The target is a bacterial thioredoxin-like fold domain-containing protein.

Target sequence: MEIKILGTGCSNCKKLEANTKEAVKELNVDAQIIKVEDIRDIMKYGVMRTPAIVINEKVKMFGKVCTVDEIKKYISDEK

Starting nanobody, numbered sequentially along the chain: QVQLVESGGGLVQAGDSLRLSCAASGRIDSTYVMAWFRQAPGKEREFVAAIDWGTGDTYYADSVRGRFTISKDNAKNTVNLRMNSLKSEDTAIYYCAAIALIRDRRTGERELVSYWGQGTQVTVSS

The two are predicted to dock like this:
């Protein structure tokens, strides 16, 4: 399972990454968390704004910092 | 902030060419990337092509490289997509997008923000 955090390294991007790490830890799933920070790579996902979370190449949410519980749901929906 | 209007879509036969245009109203500067995306029925929206407004550098999805050409006209504030050798799999709604780093006034940080047009239908019959 690949989880991508799309963002330009802003504080909200870092918060989303941290919440994602916690969600993965709480679910004890085998997931790789990948940061995508180059605008040319981010733009190809077509999100309205950053930060965004992508799981298995599906955009789950953009434009907010998802809570740990929200991210756990997104991860569970991909199993 | 930026409004985009696509035009030039239509019904064509496989092998034909078509030219899409996107008129931007609002400020487009050297920090913007202008892009085309498309969405076929039952599929997710996918990237087609982009042009860096400042440098003029172009980027293409592998599926269209060599067949499509993106270009810009600074004076008219437009971006164009010339589509040659069209195939039935190119059938989609084509969207123009303006992509920029916008400063959030509350945080002072720059965030990627994109603006989208309404789309124009391209249908390629075999």
């Amino acid at each position: 399972m690949e989880i991508k955090i799309l963002g330009t390294g802003c504080s909200n991007c870092k918060k989303l990454e941290a919440n994602t790490k916690e969600a993965v830890k709480e679910l004890n799933v085998d997931a790789q968390i990948i940061k995508v920070e180059d605008i040319r790579d981010i733009m190809k996902y077509g999100v309205m704004r950053t930060p965004a979370i992508v799981i298995n190449e599906k955009v789950k949410m953009f434009g907010k910092v998802c809570t740990v519980d929200e991210i756990k749901k997104y991860i569970s929906d991909e199993k | 902030q930026v409004q985009l209007v696509e035009s030039g879509g239509g019904l064509v036969q496989a092998g034909d060419s078509l030219r899409l245009s996107c008129a931007a109203s609002g400020r487009i500067d050297s920090t913007y990337v202008m892009a085309w995306f498309r969405q076929a029925p039952g599929k997710e929206r996918e990237f087609v092509a982009a042009i860096d407004w400042g440098t003029g550098d172009t980027y293409y999805a592998d599926s269209v490289r060599g067949r499509f050409t993106i270009s810009k006209d600074n004076a008219k504030n437009t971006v164009n997509l010339r589509m040659n050798s069209l195939k039935s799999e190119d059938t989609a709604i084509y969207y123009c997008a303006a992509i920029a780093l916008i400063r959030d006034r509350r945080t002072g940080e720059r965030e990627l923000v994109s603006y989208w047009g309404q789309g124009t239908q391209v249908t390629v019959s075999s």

All structures and effects on binding described here are computed, and none has been tested by experiment.

## Trial 1: Position 99

The predicted effect of I99F on affinity is beneficial. In the binder's CDR3, I99 lies against target I39 and M43. The phenylalanine keeps M43 and trades I39 for G46, while binder V33 picks up I39 and binder S114 loses a hydrogen bond to the target M48 backbone. A flat ring probably fits well beside methionine and over glycine, which has no side chain in the way. This variant becomes the incumbent, the best design so far.

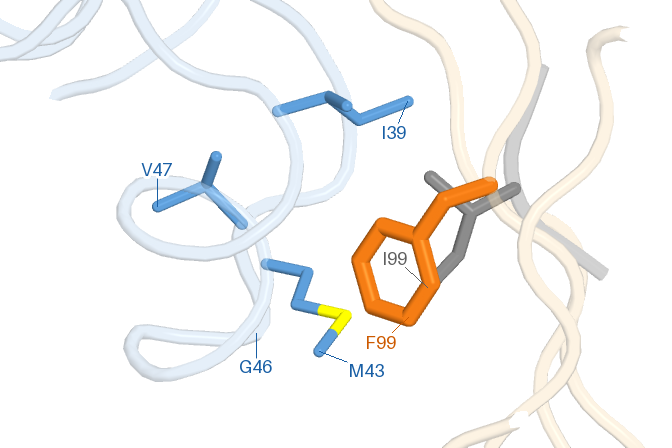
I99F beside target I39, M43, G46 and V47, with the old side chain gray, the new one orange and the target's residues blue. Each close-up shows one of several predicted models, with close polar atoms joined by dashes; only those that persist from model to model count as bonds in the text.

## Trial 2: Position 59

Relative to the incumbent, Y59K is predicted to leave complex formation essentially unaffected. Y59, in CDR2, rests against target R40. Lysine gives up that contact and puts a positive charge near target K44, and binder V33 loses touch with target M43. These changes look unfavorable, so the contacts do not explain the tie. Y59 stays.

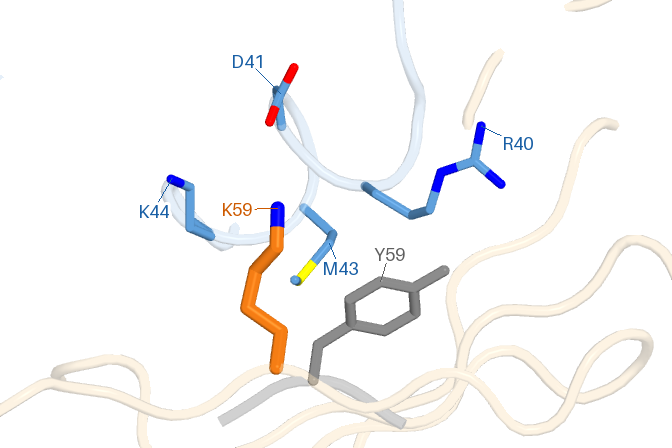
Y59K near target R40, D41, M43 and K44.

## Trial 3: Positions 59 and 99

Against the incumbent, the Y59K+F99Y variant loses heavily on predicted affinity. It yields no reliable model of the complex, so we cannot say what replaces the contacts of Y59 with target R40 or of F99 with target M43 and G46. Since Y59K alone is neutral, suspicion falls on F99Y, whose hydroxyl may be buried without a partner. Neither mutation is kept.

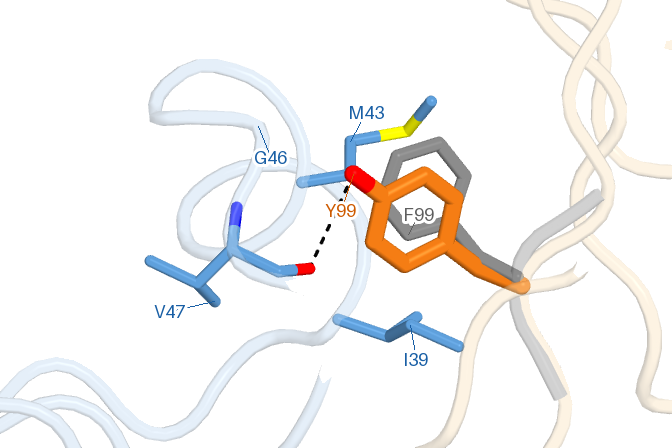
F99Y with target I39, M43, G46 and V47.

## Trial 4: Position 99

When you put F99K into the binder, predicted affinity falls sharply. Again the binding mode is too uncertain to read. Lysine brings a charge to the place where the ring meets target M43 and G46, and stripping water from a charge is costly. We infer that this site prefers a nonpolar side chain, and F99 remains.

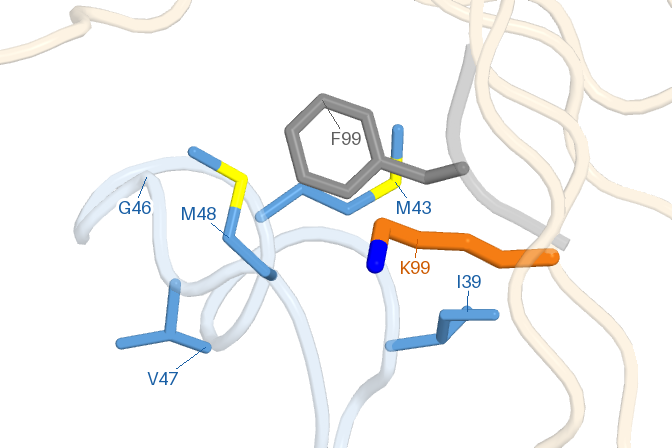
F99K with target I39, M43, G46, V47 and M48.

## Trial 5: Position 109

If we introduce E109S, we expect looser binding. E109, in CDR3, touches target C10 and S11 and hydrogen-bonds to both the side chain and the backbone of S11. Serine preserves those bonds and the C10 contact but no longer packs against S11. The shorter side chain may simply cover less surface. The incumbent keeps E109.

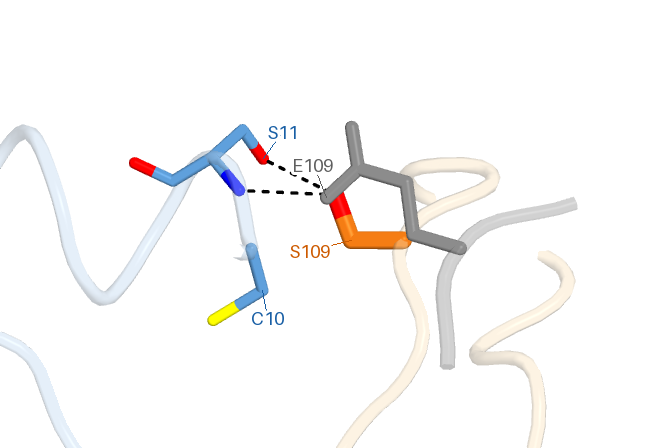
E109S beside target C10 and S11.

## Trial 6: Position 112

For L112Y, no real effect on affinity is expected. L112, in CDR3, nestles against target I39, I42 and T50, and its backbone hydrogen-bonds to T50. Tyrosine extends the packing to target V47, M48 and R49 and bonds to the V47 backbone, but the bonds to T50 disappear.

Elsewhere, binder S114 regains its bond to the target M48 backbone. Binder V33 and F99 lose target I39 and G46, respectively, and binder E109 loses its bond to the target S11 backbone. Gains and losses plausibly cancel, and L112 stays.

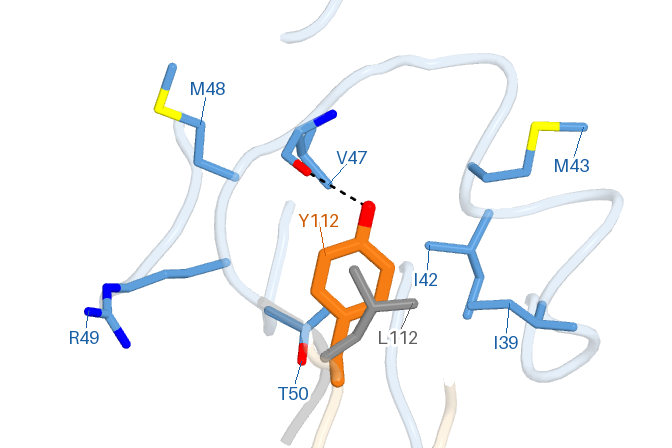
L112Y among target I39, I42, M43, V47, M48, R49 and T50.

## Trial 7: Positions 31 and 112

Relative to the incumbent, T31L+L112A is predicted to strongly disfavor complex formation. No dependable bound arrangement emerges. T31, in CDR1, only grazes target I39 in the incumbent, whereas L112 fills the space by I39, I42 and T50. Alanine would leave much of that space empty, a likely cause, although the two mutations are not separated here. Both are dropped.

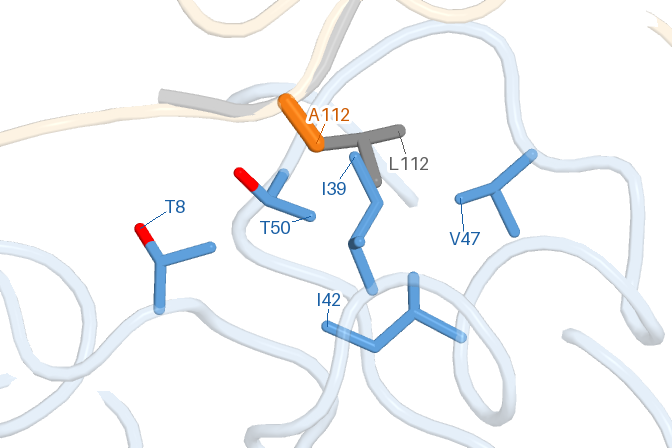
L112A with target T8, I39, I42, V47 and T50.

## Trial 8: Position 99

Against the incumbent, the F99L variant loses on computed affinity. Leucine contacts target I39 and M43, as the original isoleucine does, and gives up G46. Binder Y59 gains a contact with M43, evidently without making up the difference. Nonpolar character alone seems insufficient, since both aliphatic residues miss the glycine that phenylalanine reaches. F99 is retained.

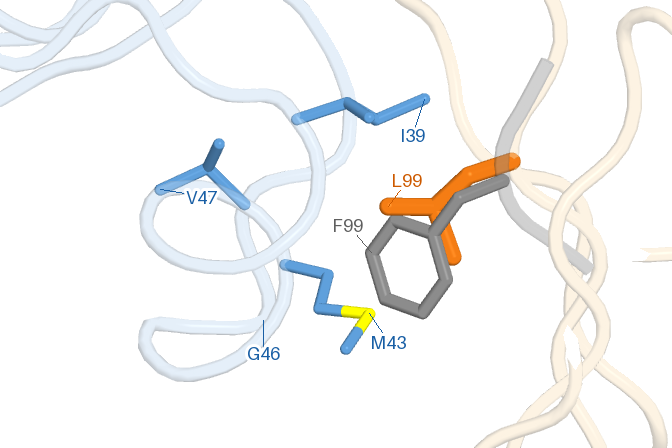
F99L beside target I39, M43, G46 and V47.

## Trial 9: Positions 33 and 52

When you put V33I+D52E into the binder, predicted affinity rises. In CDR1, isoleucine keeps the valine's contacts with target I39 and M43 and adds R40. In CDR2, D52 has no consistent partner, but the longer glutamate forms a salt bridge with target R40. Binder L112 meanwhile loses its packing against target T50.

Each mutation adds a carbon and reaches the same arginine, but we cannot divide the credit between them. Both enter the incumbent.

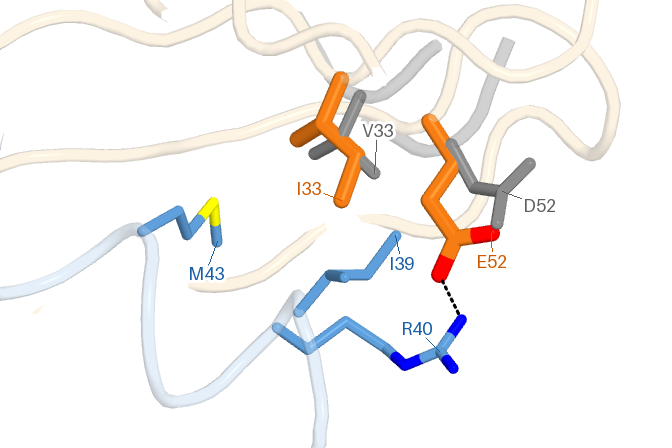
V33I+D52E beside target I39, R40 and M43.

## Trial 10: Position 110

If we introduce R110E, we expect binding to hold steady. This CDR3 residue hydrogen-bonds to target T8 through its own backbone, both before and after the mutation. A main-chain contact need not depend on the side chain, which probably explains why even a charge reversal is tolerated. R110 stays.

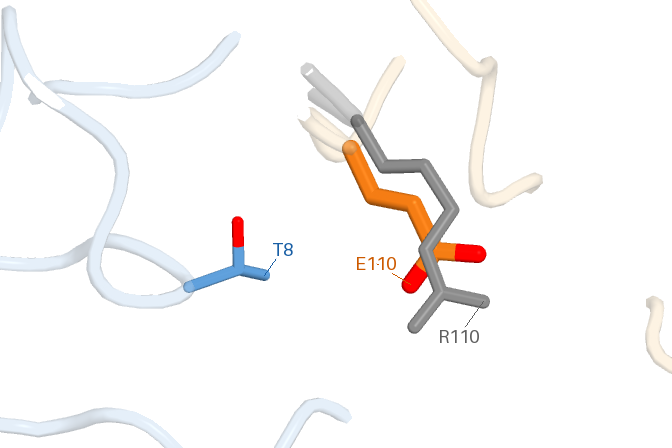
R110E near target T8.

## Trial 11: Position 112

The modeled effect of L112I on affinity is favorable. Isoleucine keeps the contacts with target I39 and I42 and the backbone hydrogen bonds to T50. It also restores packing against T50 and reaches target T8. Because leucine and isoleucine are isomers, the gain is likely a matter of shape, with branching closer to the backbone giving a snugger fit. I112 is carried forward.

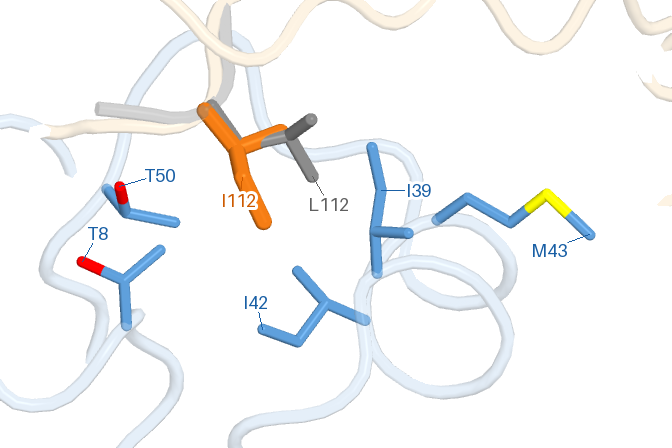
L112I among target T8, I39, I42, M43 and T50.

## Trial 12: Position 112

Relative to the incumbent, I112T is predicted to disfavor complex formation. Threonine still bonds to target T50 through its backbone and touches I39 and T50, but it loses T8 and I42. It branches as isoleucine does, yet is smaller and polar, which suggests that the site also needs hydrophobic bulk. The incumbent keeps I112.

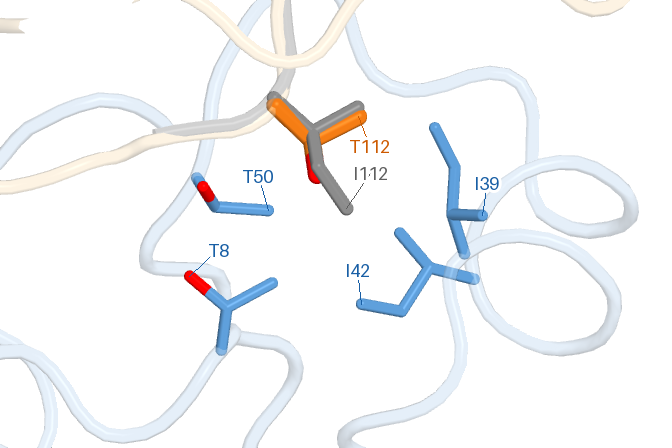
I112T among target T8, I39, I42 and T50.

## Trial 13: Positions 33 and 112

Against the incumbent, the I33Y+I112L variant loses on predicted affinity. Y33 touches the same target residues as I33, namely I39, R40 and M43, while L112 gives up target T8. Binder E52 loses its salt bridge with R40, and binder F47 and Y59 lose contact with M43.

The large ring may crowd its neighbors. However, I112L undoes the gain of trial 11 and could account for the loss by itself, so the effect of I33Y is unresolved. Neither is adopted.

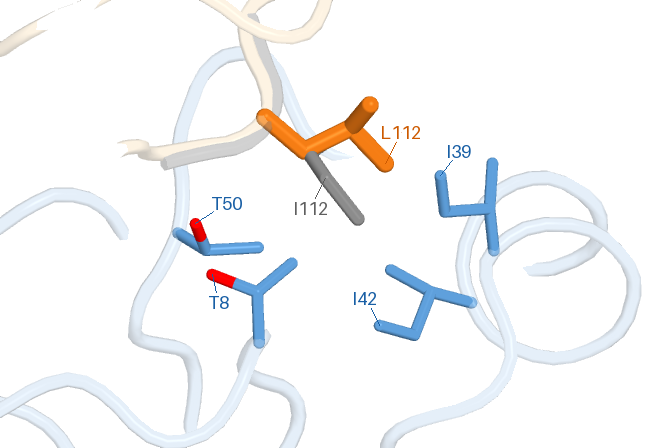
I112L among target T8, I39, I42 and T50.

## Trial 14: Position 114

When you put S114V into the binder, predicted affinity drops steeply. S114, in CDR3, hydrogen-bonds through its hydroxyl to the target V47 backbone and pairs backbone to backbone with target M48. Valine keeps the pairing and packs against M48, but cannot make the bond to V47. Binder F99 also loses target G46, and binder E111 loses its packing against target R49. A small hydroxyl-bearing residue probably lets the loop sit close to the target backbone, and S114 stays.

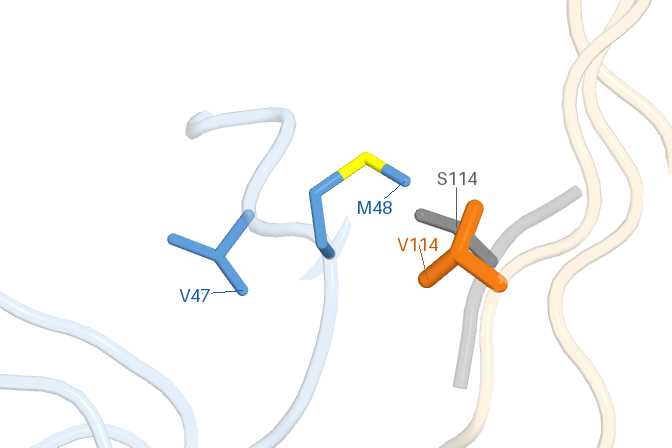
S114V beside target V47 and M48.

## Trial 15: Position 114

If we introduce S114R, we expect much looser binding. The modeling gives no trustworthy complex to inspect. Arginine can donate hydrogen bonds, but it is probably far too long to take serine's place against the backbone of target V47 and M48. S114 is retained.

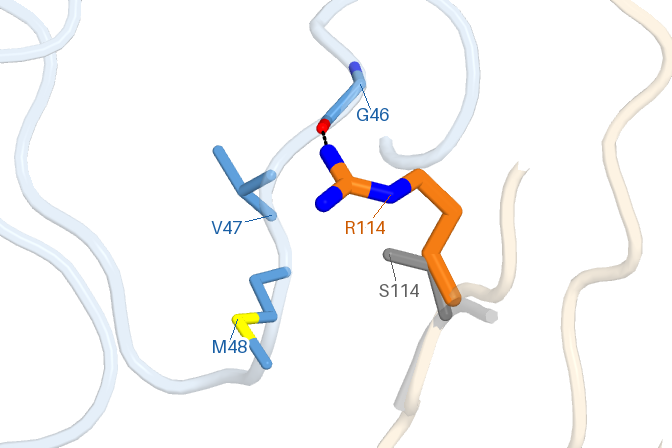
S114R with target G46, V47 and M48.

## Trial 16: Position 109

For E109I, the expected effect on affinity is negligible. Isoleucine keeps the contact with target C10 but loses the glutamate's hydrogen bonds to S11. Compare serine, which keeps those bonds and fares worse. Side-chain size may matter more here than hydrogen bonding, though the contacts do not settle the question. E109 stays.

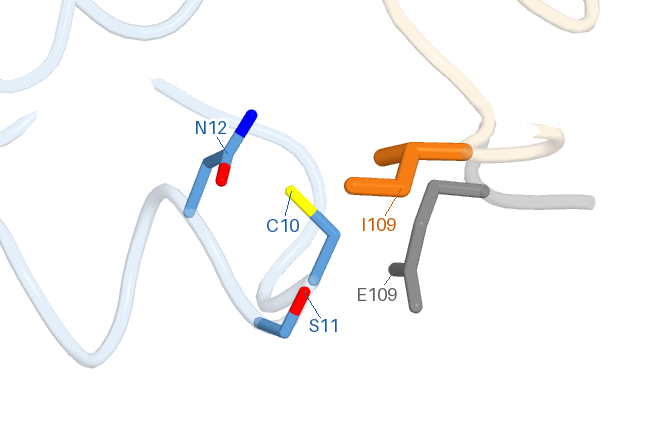
E109I near target C10, S11 and N12.

## The final design and its target

The best design overall comes from trial 11 and carries V33I+D52E+I99F+L112I. It is predicted to bind far better than the starting nanobody, with a confidently modeled interface.

Final sequence: QVQLVESGGGLVQAGDSLRLSCAASGRIDSTYIMAWFRQAPGKEREFVAAIEWGTGDTYYADSVRGRFTISKDNAKNTVNLRMNSLKSEDTAIYYCAAFALIRDRRTGEREIVSYWGQGTQVTVSS

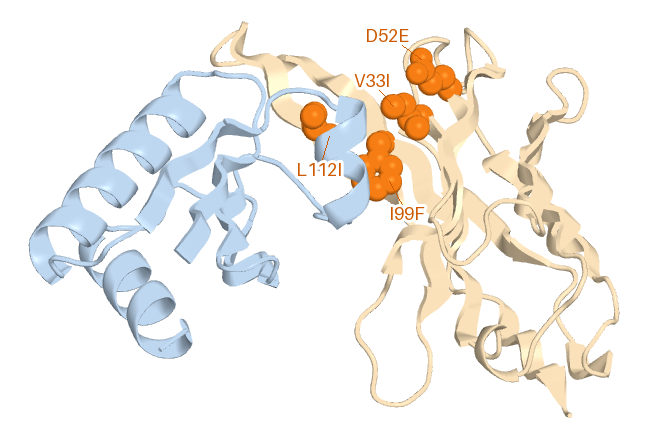
The whole final complex, with the target pale blue, the binder pale orange and the side chains that differ from the start as orange spheres.

The predictions favor nonpolar cover for the target helix bearing I39, I42 and M43. Binder I33, F47, A50, Y59 and F99 surround M43, while framework F37 and W116 extend the interface over target K44, G46 and M48. Phenylalanine is the best residue tried at binder position 99. At 112, isoleucine leads, with leucine and tyrosine behind it. Isoleucine at 33 and glutamate at 52 are favored as a pair, both engaging target R40.

Along the target loop from V47 to T50, the models favor close backbone pairing by CDR3 residues I112 and S114, with serine's hydroxyl bonding to V47. Between them, binder E111 and V113 meet target R49, the glutamate through a salt bridge. Binder positions 59, 109 and 110 tolerate some substitutions, though serine at 109 is disfavored.

The predictions argue against charge or aliphatic replacements at 99, and probably against a hydroxyl on its ring. They also discourage small side chains at 112 and any enlargement of S114 to valine or arginine.